Computed effects of substitutions in an antibody Fv against a polyketide cyclase/dehydrase and lipid transport protein

The target is a polyketide cyclase/dehydrase and lipid transport protein from Actinomycetes, possibly one domain of it.

Target sequence: MAHVDVSQEIGANQEDTWKVFSDLNSFEKWLTIHDKWYGEPPTDLTVGSTFTEQATIMGMSNKIDWVVEEFNAPSNMKISGKGLAGAQITFDLSVDPVSDTTSTASIVADFTGQMVVGAIGAAIERASDKECKASLEKLNELVS

Starting antibody, heavy and light variable domains, each numbered sequentially: VH: EVQLVESGGGLVQPGGSLRLSCAASGFTFRNSVIHWVRQAPGKGLEWVGWIFPGNGDTDYADSVKGRFTISADTSKNTAYLQMNSLRAEDTAVYYCARDDGLRHYWGQGTLVTVSS VL: DIQMTQSPSSLSASVGDRVTITCRASQDIDNYLAWYQQKPGKAPKLLIYSASSLQSGVPSRFSGSGSGTDFTLTISSLQPEDFATYYCQQNYSDYMTFGQGTKVEIK

Predicted structure:
Amino acid sequence: MAHVDVSQEIGANQEDTWKVFSDLNSFEKWLTIHDKWYGEPPTDLTVGSTFTEQATIMGMSNKIDWVVEEFNAPSNMKISGKGLAGAQITFDLSVDPVSDTTSTASIVADFTGQMVVGAIGAAIERASDKECKASLEKLNELVS
Amino acid sequence: EVQLVESGGGLVQPGGSLRLSCAASGFTFRNSVIHWVRQAPGKGLEWVGWIFPGNGDTDYADSVKGRFTISADTSKNTAYLQMNSLRAEDTAVYYCARDDGLRHYWGQGTLVTVSS
Amino acid sequence: DIQMTQSPSSLSASVGDRVTITCRASQDIDNYLAWYQQKPGKAPKLLIYSASSLQSGVPSRFSGSGSGTDFTLTISSLQPEDFATYYCQQNYSDYMTFGQGTKVEIK
Repeated sequence: MAHVDVSQEIGANQEDTWKVFSDLNSFEKWLTIHDKWYGEPPTDLTVGSTFTEQATIMGMSNKIDWVVEEFNAPSNMKISGKGLAGAQITFDLSVDPVSDTTSTASIVADFTGQMVVGAIGAAIERASDKECKASLEKLNELVS
Repeated sequence: EVQLVESGGGLVQPGGSLRLSCAASGFTFRNSVIHWVRQAPGKGLEWVGWIFPGNGDTDYADSVKGRFTISADTSKNTAYLQMNSLRAEDTAVYYCARDDGLRHYWGQGTLVTVSS
Repeated sequence: DIQMTQSPSSLSASVGDRVTITCRASQDIDNYLAWYQQKPGKAPKLLIYSASSLQSGVPSRFSGSGSGTDFTLTISSLQPEDFATYYCQQNYSDYMTFGQGTKVEIK
């Protein structure tokens, strides 16, 4: 099992941050693991929406078929999918209000599977933590 | 066929340095963890550290932290163990082992003797 | 650190005997335990992974059982080539820890 829980203060309010954070077409601008979408990603998201991403973690390319599990605008979106070797992946992207001009963006990611343990699990966790932190920094630059 | 071949062992004085190599073949080097494990004469197995060559991530046993450095060259499919400030208690056969998340594959080992 | 305690440290047995070696972890490691065989001058050889899964090419007289903290390696009918030292190893954490070893001798 690998678990990532990172957050960062964003120089934009909740609503403005959420518009970017939840826009799948924006991922290429801030999400460091994102390579491409297969086809056009949906713009009107709801629970049960699906979309397919190519993402890279630790130099390993993954084709992930995502399903929206939770969608609570402007607060959070939780998606789940399967990655390399059948690992189960969840991402919970959330935005908390702080002030009229600031917010906190958070990414909680979970990776589970037989091979997501020991040294390999630790490597996945450390790499994902670094990528998520870098992504939130880019998100802040993008929306601030 | 998975193969790991350690080399670079030898006799070194206390306080000296030595670099071991682990040449790997038969698997995707960048996607595996490479462990270093040592065995002092007549003793059991002791983990030294690991590297994930794909991103260079490492971890170390407390007994070697600050003195040993693990690195990898993915273009040569080779991991390295740089040993500095060697002590008599570092005398051991040093093995590298591939960890693919399910199984471990071991090299034949290389002997390091730290003695005056 | 997760400590692995093997028992016994050594044993003597005859060809054909049933041999049992135990390994206890200082905390719950689920089934992330391996068993190795080592002969003098040789690298350790993997016998069992995930507590009970037999590695390819290992004779079926070897079996592993247990989960959590208590694990057992069994050799159902000892053969002359089985005289060696056996180690358990946890693969739960990012570091490896090994039992102190069990030497199996012929008598």

All structures here are modelled, and every stated effect on binding comes from a computed interface score, not an experiment.

1. The first step is the substitution Val33 to Leu in heavy CDR-H1. Val33 packs against Ala119 and Ile120 on a helix of the target. The substitution is expected to lower affinity for the target by a wide margin, so the starting design remains the incumbent. Leu33 has no reliably modelled position, so its contacts cannot be read. Since Leu is as greasy as Val, the likely problem is the size or shape of the side chain rather than its polarity.

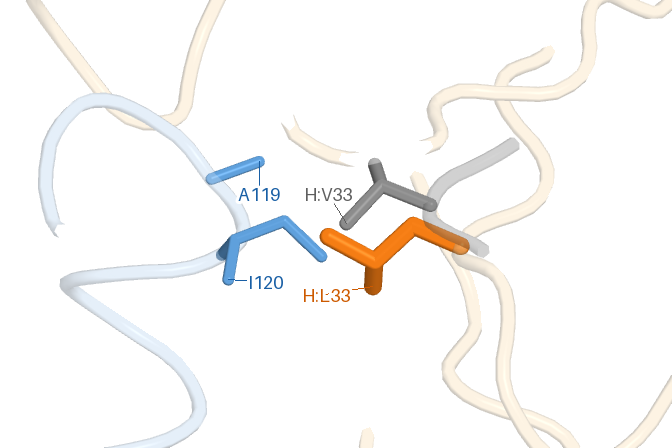
Heavy Val33 to Leu, with the old side chain in gray, the new one in orange and target residues Ala119 and Ile120 in blue. These views use one predicted model apiece and draw its polar contacts as dashes; some don't hold up in repeat predictions, and the text doesn't count them.

2. The next step is Leu102 to Ile in heavy CDR-H3. Leu102 makes only marginal contact with target Gln114. The substitution is expected to leave binding about as it is, and the incumbent is retained. Ile102 now rests against target Met115. The two side chains are equally hydrophobic and contain the same number of atoms, which probably explains the small effect.

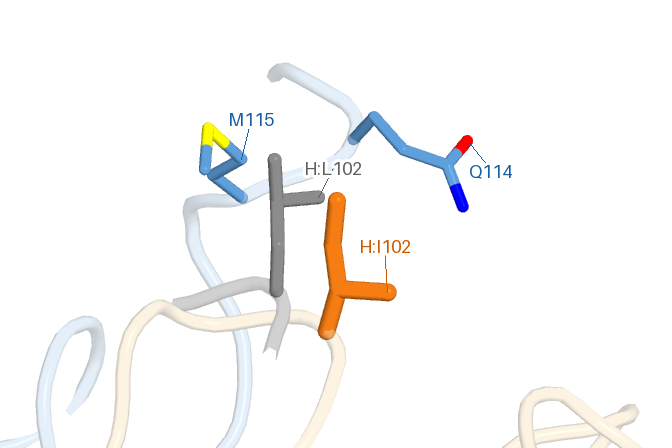
Heavy Leu102 to Ile, shown with target residues Gln114 and Met115.

3. This step is Asp94 to Lys in light CDR-L3, a reversal of charge. Asp94 packs against target Ala122. Once the substitution is made, the interaction with the target is predicted to be strengthened, and the Lys94 design becomes the incumbent. Lys94 keeps the contact with Ala122 but places a positive charge near target Arg126, which should be unfavorable by itself. Heavy Phe52 also gains contact with target Met60. The contacts at position 94 do not explain the gain.

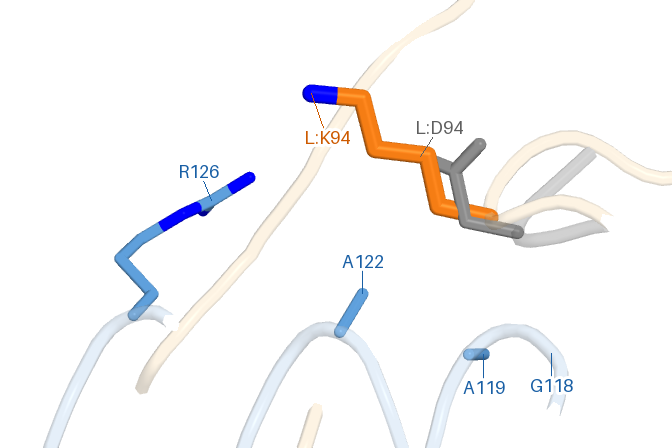
Light Asp94 to Lys, shown with target residues Gly118, Ala119, Ala122 and Arg126.

4. Here Thr28 in heavy CDR-H1 is changed to Ile. Thr28 has no steady contact with the target. Predicted binding strength for the Ile28 variant seems level with that of the incumbent, which is kept. Ile28 makes no steady contact either, so swapping a polar side chain for a hydrophobic one has little to act on at this position.

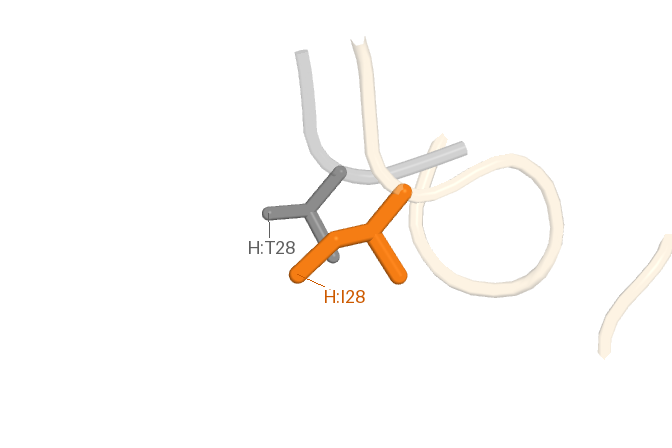
Heavy Thr28 to Ile, with no target residue close enough to be drawn.

5. Two substitutions are made together: Thr58 to Ala in heavy CDR-H2 and Met96 to Val in light CDR-L3. The backbone of Thr58 hydrogen-bonds to target Arg126, while Met96 has no steady target contact. The double variant is thought to leave this binder better able to bind the target, and it becomes the incumbent. Ala58 keeps the hydrogen bond, as expected of a bond made by the backbone, and Val96 still touches nothing steadily. The contacts therefore do not account for the gain, nor can it be assigned to either substitution.

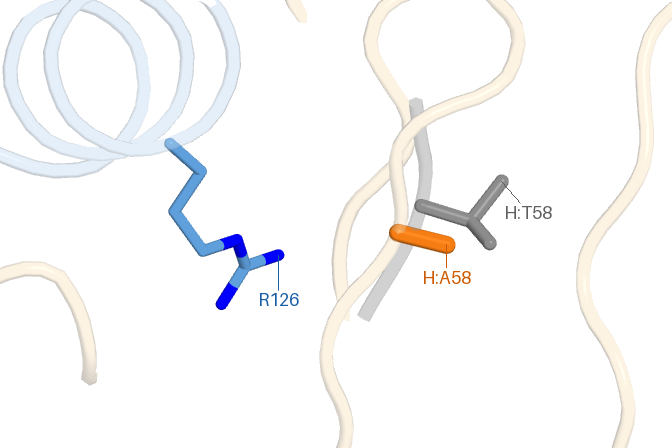
Heavy Thr58 to Ala, shown with target residue Arg126.

6. This step is Tyr32 to Phe in light CDR-L1. The Tyr32 side chain hydrogen-bonds to the backbone of target Gln114, and it also packs against target Val117. The substitution is expected to lower affinity for the target, and the incumbent stands. Phe32 still packs against Gln114 and Val117, but the hydrogen bond is gone. Phe differs from Tyr only in lacking the hydroxyl group, so that lost bond is the likely cause.

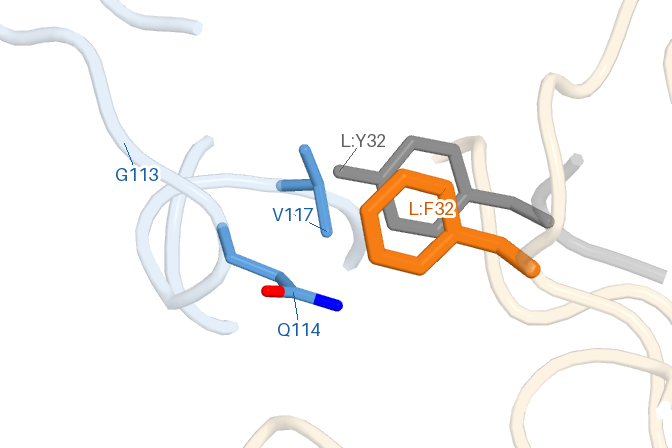
Light Tyr32 to Phe, shown with target residues Gly113, Gln114 and Val117.

7. Two substitutions are combined: Asp57 to Arg in heavy CDR-H2 and Lys94 to Pro in light CDR-L3. Asp57 forms a salt bridge with target Arg126; Lys94 packs against target Ala122, with its charge near the same arginine. Together they are expected to weaken binding severely, and the incumbent is unchanged. Neither new residue has a reliably modelled position. Replacing the acid with a positive charge opposite Arg126 probably contributes, but the share of each substitution is unknown.

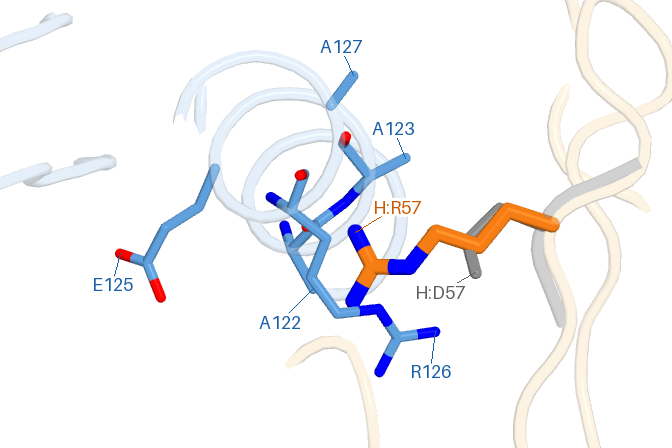
Heavy Asp57 to Arg, with the variant laid onto the earlier design's pose and target residues Ala122, Ala123, Glu125, Arg126 and Ala127 drawn.

8. This step pairs Asp99 to Asn in heavy CDR-H3 with Tyr32 to Gly in light CDR-L1. Asp99 lies at the edge of contact with target Ala119 and Ile120, while Tyr32 holds its hydrogen bond to the Gln114 backbone and its packing on Val117. Once both are made, the interaction with the target is predicted to be badly undermined, and the incumbent stays. Neither Asn99 nor Gly32 is placed reliably. Gly has no side chain to replace what Tyr32 provides, a likely part of the loss, although the pair is not separated.

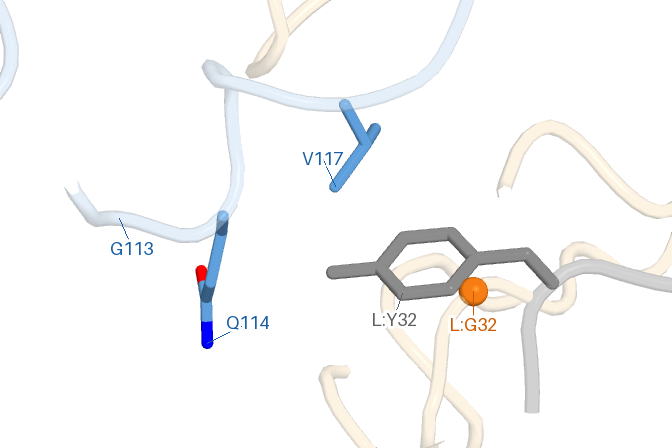
Light Tyr32 to Gly, shown with target residues Gly113, Gln114 and Val117.

9. Two substitutions fall in heavy CDR-H2: Gly54 to Ile and Asp57 to Glu. Gly54 just reaches target Met58, and Asp57 forms its salt bridge with target Arg126. Predicted binding strength for the double variant seems far lower than for the incumbent, which is retained. Ile54 packs against Met58 and Gly59, and light Tyr32 gains packing on Gln114. Glu57, however, only packs against Arg126, without the salt bridge. That loss may outweigh the added contacts, but the effect of Ile54 is not isolated.

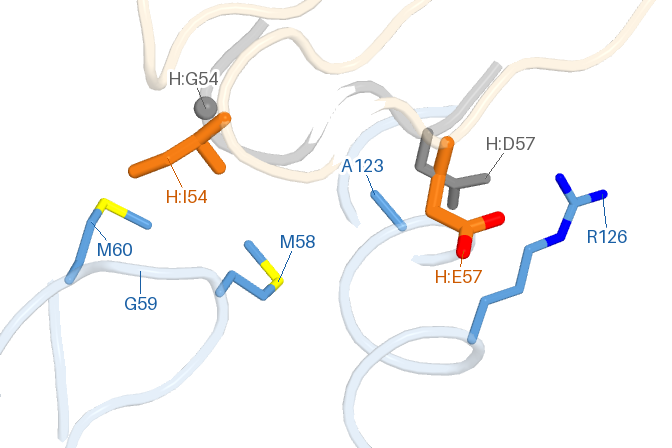
Heavy Gly54 to Ile and Asp57 to Glu, shown with target residues Met58, Gly59, Met60, Ala123 and Arg126.

10. This step is Tyr32 to Leu in light CDR-L1, again replacing the residue that hydrogen-bonds to the Gln114 backbone and packs on Val117. The Leu32 variant is thought to leave this binder far less able to bind the target, and the incumbent remains. Leu32 keeps the packing on Val117 but cannot form the hydrogen bond. It also lacks an aromatic ring, which may be why its predicted loss is larger than that of Phe32.

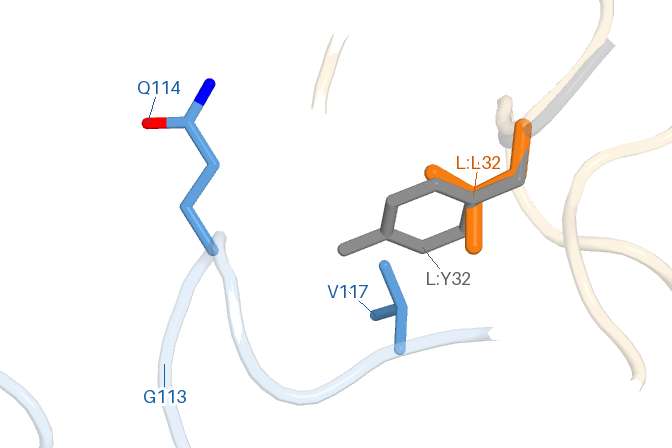
Light Tyr32 to Leu, shown with target residues Gly113, Gln114 and Val117.

11. This step is Val33 to Ile in heavy CDR-H1, at the position where Leu was tried in the starting design. Val33 packs against target Ala119 and Ile120. The substitution is expected to raise affinity for the target, and the Ile33 design becomes the incumbent. Ile33 keeps both contacts, while heavy Phe52 loses its packing on target Ala123. Ile and Leu are the same size but branch at different points, so side-chain shape probably matters here, with the caution that the two were tested in different backgrounds.

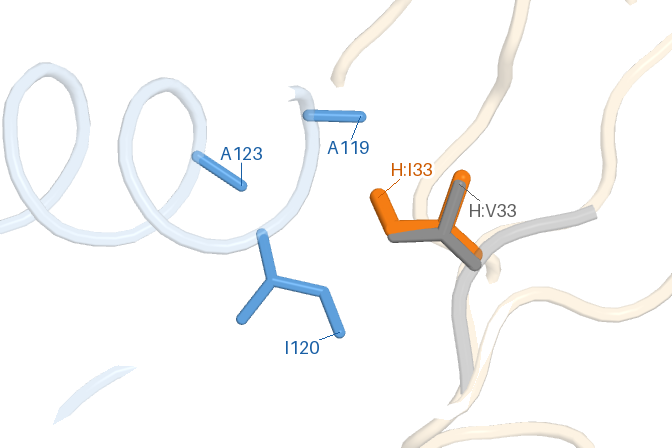
Heavy Val33 to Ile, shown with target residues Ala119, Ile120 and Ala123.

12. Light Tyr32 to Phe is tested again, now alongside Ile33. Tyr32 still hydrogen-bonds to the Gln114 backbone and packs on Val117. The substitution is expected to weaken binding, and the incumbent stays in place. Phe32 retains the packing on Val117 but not the hydrogen bond. The result agrees with the earlier test of Phe32 and again points to the hydroxyl group.

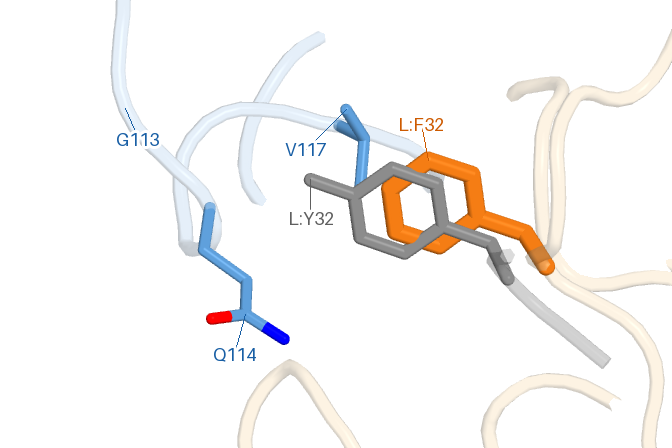
Light Tyr32 to Phe in the Ile33 background, shown with target residues Gly113, Gln114 and Val117.

13. Gly101 to Arg in heavy CDR-H3 is combined with Tyr32 to Met in light CDR-L1. Gly101 lies at the margin of target Gln114, Met115 and Ile120; Tyr32 has the same two contacts as before. Once both are made, the interaction with the target is predicted to be undermined, and the incumbent holds. Arg101 finds no steady contact, and Met32 packs on Val117 without the hydrogen bond. Nearby, heavy Leu102 exchanges Gln114 and Met115 for Val117, and heavy Phe52 gains Ile120. Loss of the hydrogen bond is a plausible contributor, but the two substitutions are not separated.

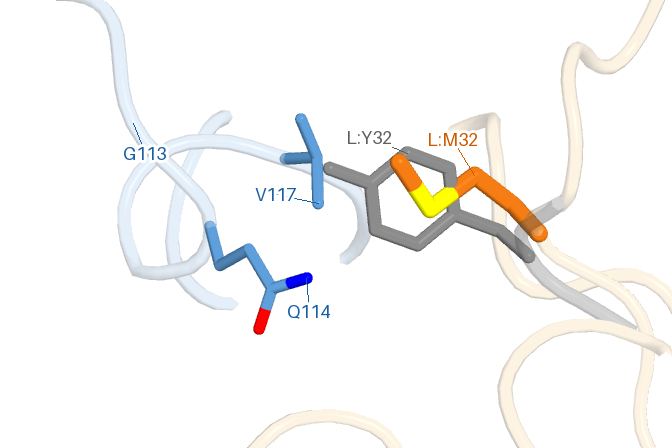
Light Tyr32 to Met, shown with target residues Gly113, Gln114 and Val117.

14. This step is Ser93 to Ala in light CDR-L3. Ser93 makes only slight contact with target Gly118 and Ala119. Predicted binding strength for the Ala93 variant seems about level with that of the incumbent, which is not replaced. Ala93 makes the same slight contacts, so the serine hydroxyl appears to contribute little.

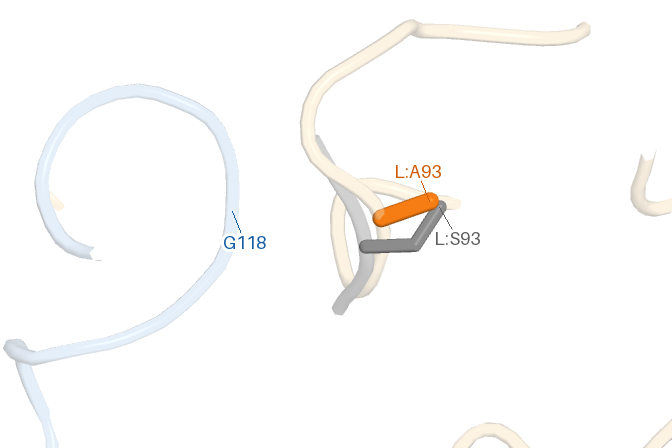
Light Ser93 to Ala, shown with target residue Gly118.

The best design overall is the incumbent from step 11. It carries Ile33 and Ala58 in the heavy chain and Lys94 and Val96 in the light chain, and its predicted binding is far better than that of the starting design.

Final antibody, heavy and light variable domains: VH: EVQLVESGGGLVQPGGSLRLSCAASGFTFRNSIIHWVRQAPGKGLEWVGWIFPGNGDADYADSVKGRFTISADTSKNTAYLQMNSLRAEDTAVYYCARDDGLRHYWGQGTLVTVSS VL: DIQMTQSPSSLSASVGDRVTITCRASQDIDNYLAWYQQKPGKAPKLLIYSASSLQSGVPSRFSGSGSGTDFTLTISSLQPEDFATYYCQQNYSKYVTFGQGTKVEIK

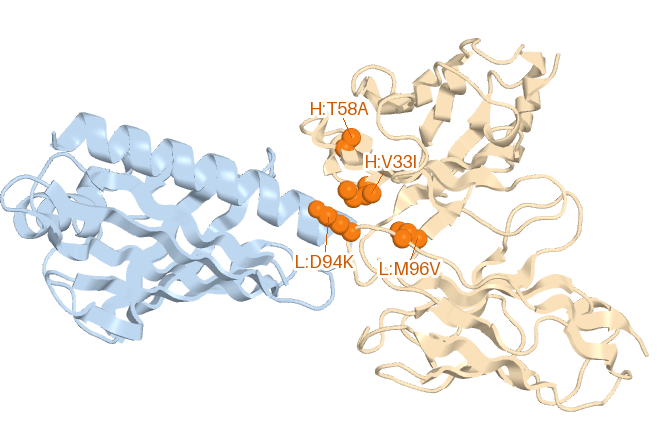
The whole final complex, with the target in pale blue, the binder in pale orange and the side chains that differ from the start as orange spheres.

The predictions favor a binder that meets this target with three kinds of contact. Against target Ala119 and Ile120, heavy position 33 favors Ile over Val, while Leu is predicted to be poor. Around target Arg126, heavy Asp57 and Asp59 both form salt bridges; Arg or Glu at position 57 is best avoided, though each was tested only alongside another substitution. Heavy position 58 bonds to Arg126 through its backbone and tolerates Ala. At light position 32, Tyr is favored for its hydrogen bond to the Gln114 backbone and its packing on Val117: Phe and Leu are each predicted to be worse alone, and Gly and Met worse in combination. Light position 94 favors Lys over Asp, for reasons the contacts do not show. Heavy Trp50, packed against Ala119, Ala123 and Arg126, was never varied, so its importance remains untested. Positions with little target contact, such as heavy 28 and light 93, offer little to gain from the changes tried.